# Side-chain swaps in a minibinder against a DUF177 protein

The surface this binder covers combines an acidic loop, neighbouring strands and a helix with exposed hydrophobic side chains. It belongs to a DUF177 domain-containing protein from unclassified Chloroflexota, and the binder is a three-helix design of 65 residues. All structures and effects on binding here are computed, not measured.

Target: MQLHVLQDLRRKVGSVSEYDLEEDRVVAGDLVLRDLRGTVSLLRTDRGLLATIDATAKLEESCSRCLAGVLADVGVRFQEEYVPTTDADTSARVHLAEDDEAFRIDLEFWLDLREGLRQYILMSEPLKPLCRDDCAGLCSRCGEDLNAGPCKCQPETDERWDALAGLKQEMDEGK

Starting binder: NAEREVIELAQQLAYEVAIEDLSEEEAERLRQAGYEEAKRSGYGRMFLRLFRFSLEMARRARAAQ

Each mutant is made from and compared with the parent, the best design so far. Swaps are always in the binder.

1. What does Y15E/R45K do? Computed binding goes down. In helix 3, R45 hydrogen-bonds to the backbone of the target's A97, E98 and D100, whereas lysine only rests against D100. Position 15, in helix 1, has no steady target contact either way, but the pairing leaves the responsible swap uncertain.

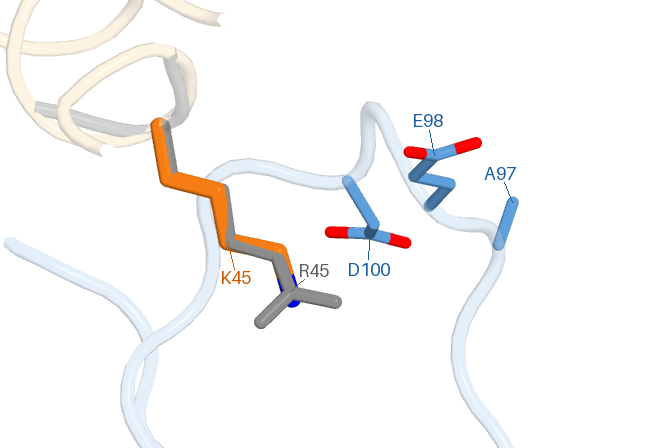
R45K near target A97, E98 and D100, with the old binder overlaid on the new pose; old side chains are gray, new ones orange and target residues blue. Throughout, dashed lines are the polar contacts of just the one model drawn; the description keeps to bonds found in a majority of the models.

2. Does L30R, in helix 2, make a difference? It is predicted to be helpful, and this mutant becomes the parent. Neither leucine nor arginine steadily touches the target, so the contacts do not explain the gain.

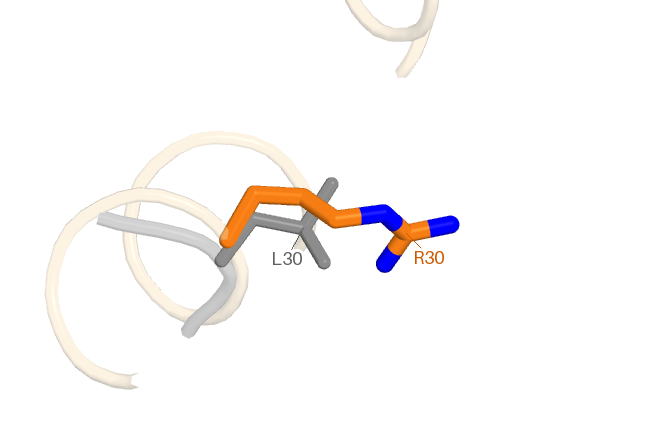
L30R, with no target residue close enough to draw.

3. How does E3D/R49L fare? It scores far below the parent. In helix 1, E3 forms a salt bridge with target R118. In helix 3, R49 lies against target E80, E101 and F103, and hydrogen-bonds to Q119 and the backbone of E101 and A102. The mutant cannot be placed reliably, perhaps because aspartate has less reach, or because leucine's side chain cannot hydrogen-bond.

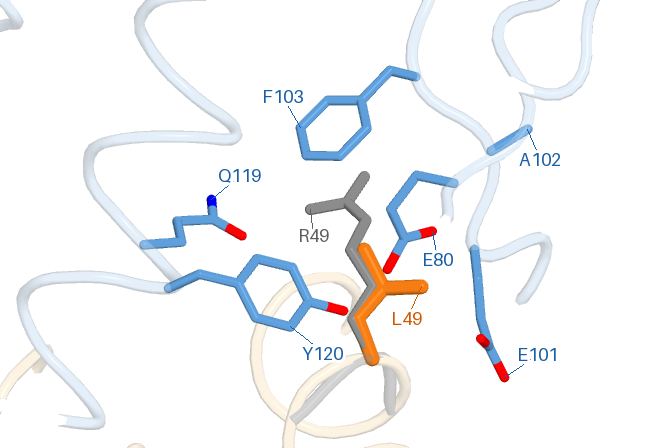
R49L overlaid on the parent's pose, with target E80, E101, A102, F103, Q119 and Y120.

4. What about L48Y/L50M, both in helix 3? The calculation strongly disfavors it. Position 48 still meets target D99 and E101, and position 50 still meets Y120 and M123. Unchanged partners leave the loss unexplained, though a bulky ring or flexible methionine may fit less well than leucine.

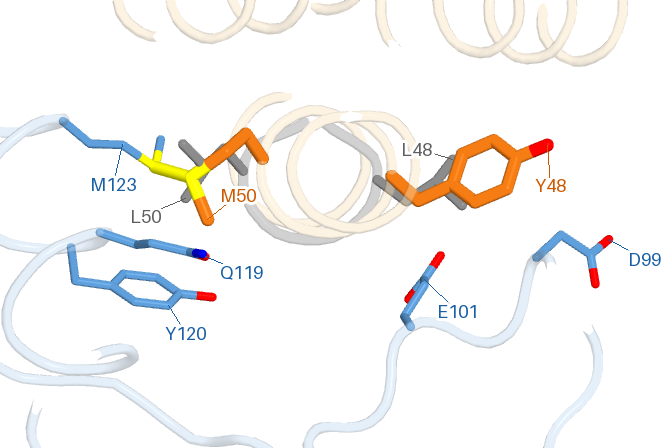
L48Y/L50M beside target D99, E101, Q119, Y120 and M123.

5. Does moving a methyl branch, as I7L does in helix 1, matter? Yes, the mutant is a poorer predicted binder. Leucine keeps isoleucine's contacts with target L122 and M123, but binder R4 loses target L122 and L127, and binder L50 loses target Y120. The altered shape may shift how the helices sit.

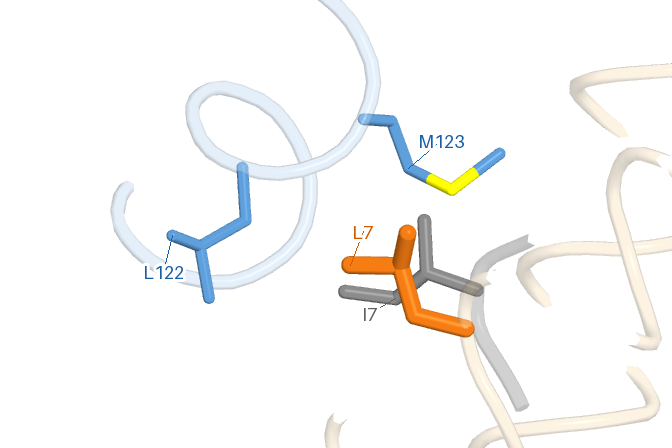
I7L against target L122 and M123.

6. What happens with I7L/Y35R? Computed binding falls steeply, and no dependable arrangement emerges. In the parent, I7 meets target L122 and M123, while Y35, in helix 2, leans on target D99. Since I7L alone costs less, Y35R probably adds harm, even though it offers a positive charge to an acidic loop.

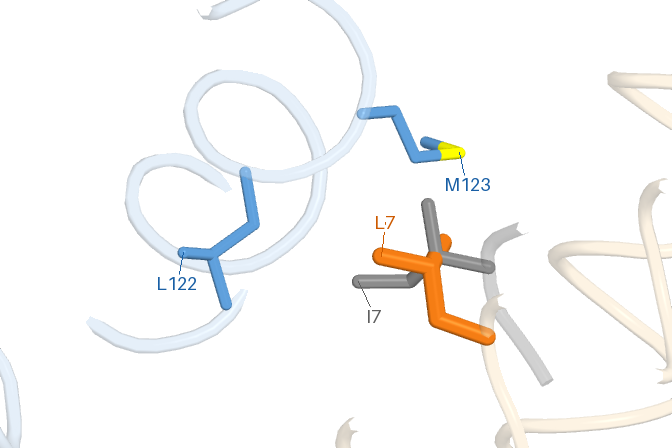
The I7L swap, with target L122 and M123.

7. How does the chemically conservative pair L48M/R52K compare? It is a much poorer predicted binder. From helix 3, R52 forms salt bridges with target E80 and E101, but lysine keeps only E101. Methionine 48 retains target D99 and loses E101. Either loss could matter, and arginine's broad charged group seems better shaped to span neighbouring acids.

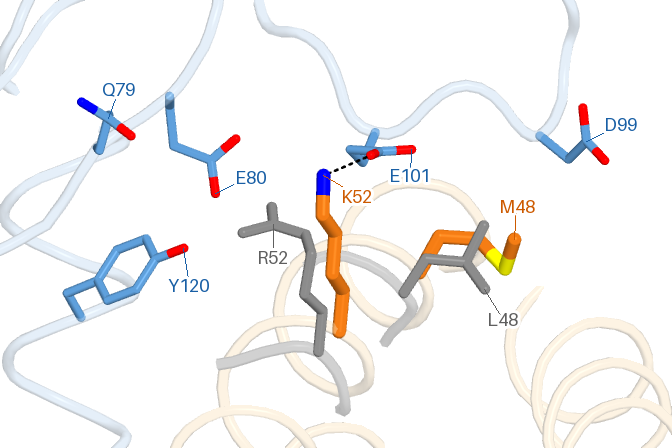
L48M/R52K with target Q79, E80, D99, E101 and Y120.

8. What follows when Q11E turns an amide in helix 1 into an acid? The swap is predicted to be very harmful. Glutamine hydrogen-bonds to the backbone of target M123, whereas glutamate touches M123 without that bond. The likely reason is that an amide can donate a hydrogen to a backbone carbonyl and a carboxylate cannot.

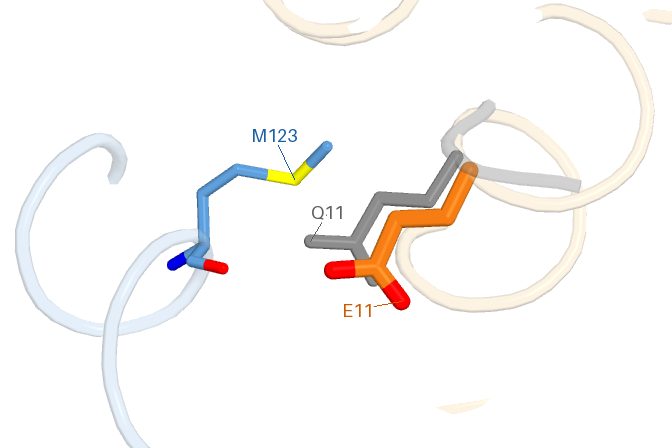
Q11E beside target M123.

9. Where does E8Q/R45E land? It scores below the parent. Position 8, in helix 1, only grazes target L127 before and after. Glutamate 45 gives up arginine's backbone hydrogen bonds to target E98 and D100 and scarcely reaches them, plausibly because like charges repel.

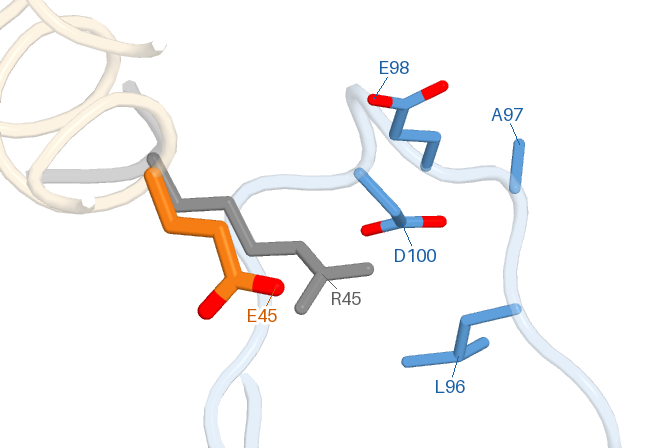
R45E near target L96, A97, E98 and D100.

10. What comes of R49N/F53L in helix 3? Computed binding drops sharply, leaving the binder's placement uncertain. Asparagine may be too short for R49's hydrogen bonds to target E101, A102 and Q119, while leucine removes the ring lying against target Y120 and M123. Their effects cannot be separated here.

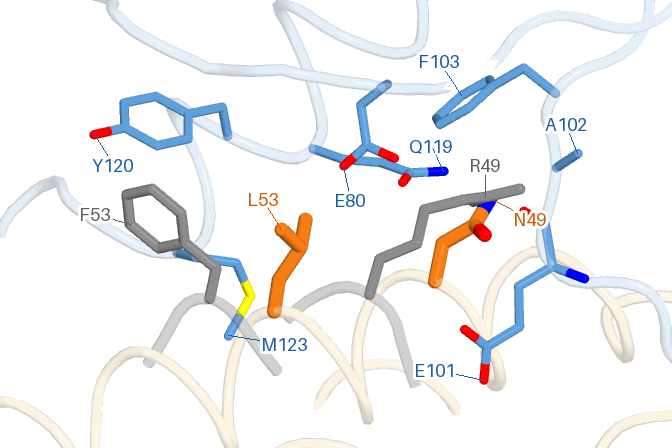
R49N/F53L with target E80, E101, A102, F103, Q119, Y120 and M123.

11. What if R52E reverses a charge? This is heavily disfavored by the calculation, which finds no convincing complex. An acid replaces the arginine that bridged target E80 and E101, so attraction presumably becomes repulsion.

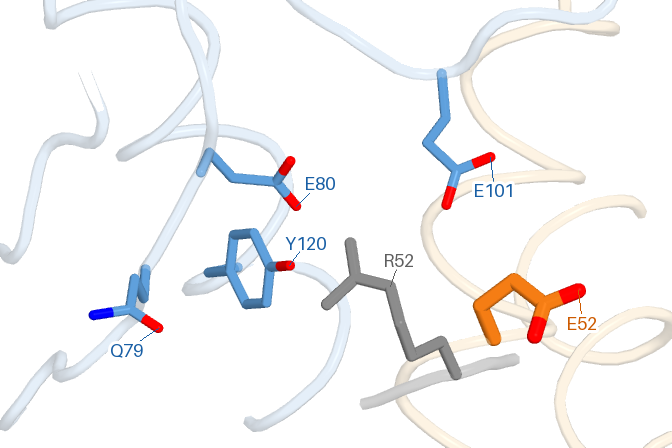
R52E with target Q79, E80, E101 and Y120.

12. How do the smaller side chains of R45G/F53L perform? The mutant scores far below the parent. Glycine loses arginine's hold on target E98 and D100, and may also loosen the helix. Leucine 53 still touches target Y120 and M123, but binder I7 loses M123 and binder L50 loses Y120. Either swap could be disturbing the hydrophobic cluster.

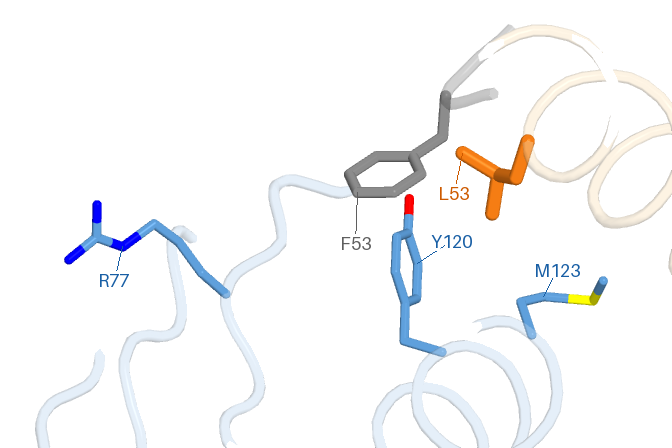
F53L near target R77, Y120 and M123.

13. And E8R/R45K? Computed binding goes up, and both swaps are carried forward. Arginine 8, like glutamate, merely brushes target L127, while lysine 45 touches target D100 without arginine's backbone hydrogen bonds. These contacts do not explain the gain. R45K also appeared in the disfavored first mutant, so E8R may be helping through a more positive charge near an acidic target, but it is not tested alone.

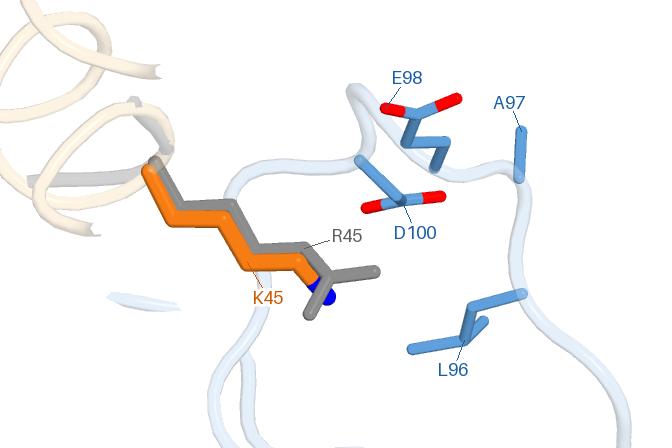
R45K beside target L96, A97, E98 and D100.

14. Does removing a charge from helix 1 with E20Q change anything? It is predicted to be harmless, scoring about level with the parent, which stays. Neither side chain has a lasting target contact, and shedding negative charge evidently does not help everywhere.

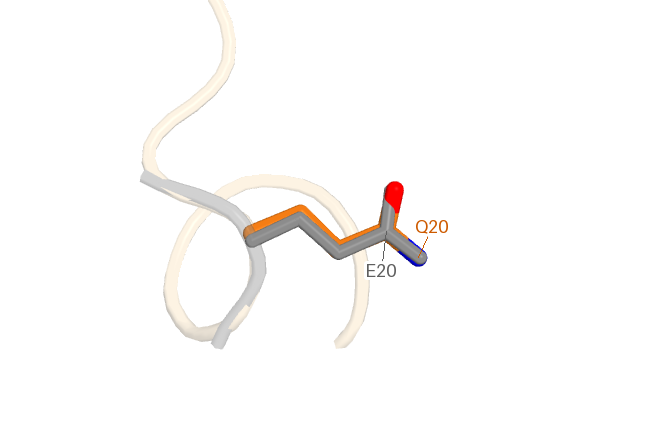
E20Q, with no target residue near enough to show.

15. What is the effect of I7V/F53H? The calculation favors it, making this the new parent. Valine keeps target L122 and M123, while histidine keeps Y120 and M123 and adds F78. Binder E3 now also touches target L122, and binder R4 gains a salt bridge to target D30, although binder K39 loses its bridge to target E98. Valine branches like isoleucine and histidine retains a flat ring, so both may preserve a useful shape with less bulk. Neither can be credited alone.

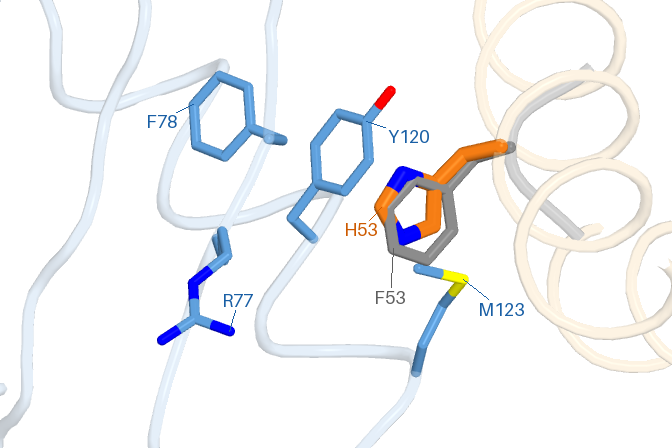
F53H with target R77, F78, Y120 and M123.

16. Which way does E3K go? It is predicted to be very harmful, and the binder has no trustworthy placement. E3 sits near the like-charged target E115, but also touches L122 and forms a salt bridge with R118. That bridge appears to matter more than the nearby acid, and lysine would be expected to repel R118.

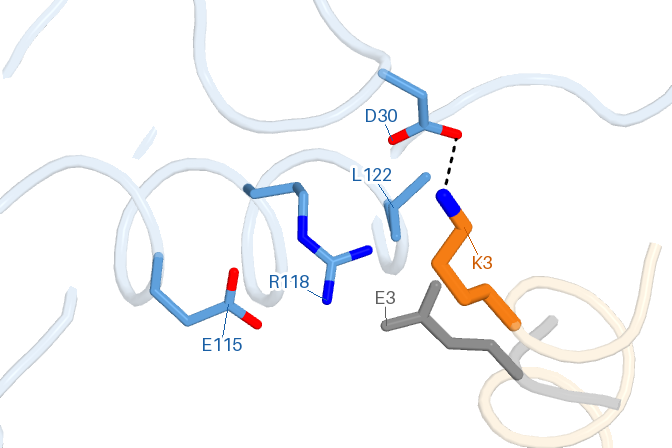
E3K with target D30, E115, R118 and L122.

The best design is mutant 15, which carries I7V/E8R/L30R/R45K/F53H and is a far better predicted binder than the start.

Final binder: NAEREVVRLAQQLAYEVAIEDLSEEEAERRRQAGYEEAKRSGYGKMFLRLFRHSLEMARRARAAQ

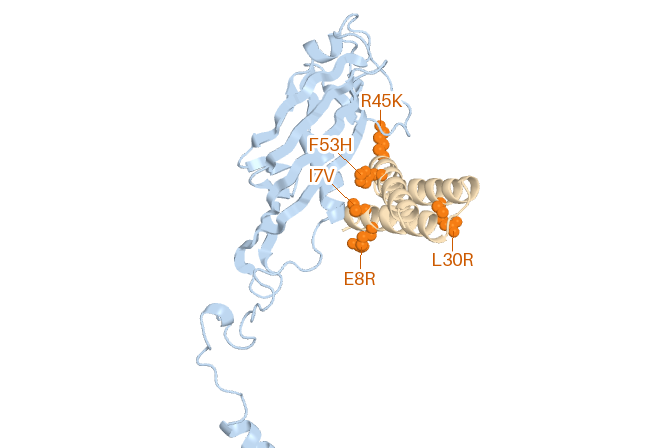
The final complex, with the target pale blue, the binder pale orange and side chains that differ from the start as orange spheres.

What, then, does this target want? Facing its acidic E80 and E101, the predictions favor arginines at binder positions 49 and 52, the former supplying hydrogen bonds and the latter salt bridges. They also favor glutamate at 3, opposite target R118, and glutamine at 11 for the backbone of target M123.

Around the target's Y120, L122 and M123, they favor a beta-branched residue at 7, leucine at 50 and a ring at 53, with V7 and H53 the best pairing tried. Binder Y35 and L48 cover the acidic loop, where position 45 accepts arginine or lysine. Several of these preferences rest on paired swaps and remain tentative.

The clearest things to avoid, by these predictions, are reversed charges at 3 or 52, an acid at 11 and leucine at 7. Even conservative swaps along the contact face of helix 3 deserve caution.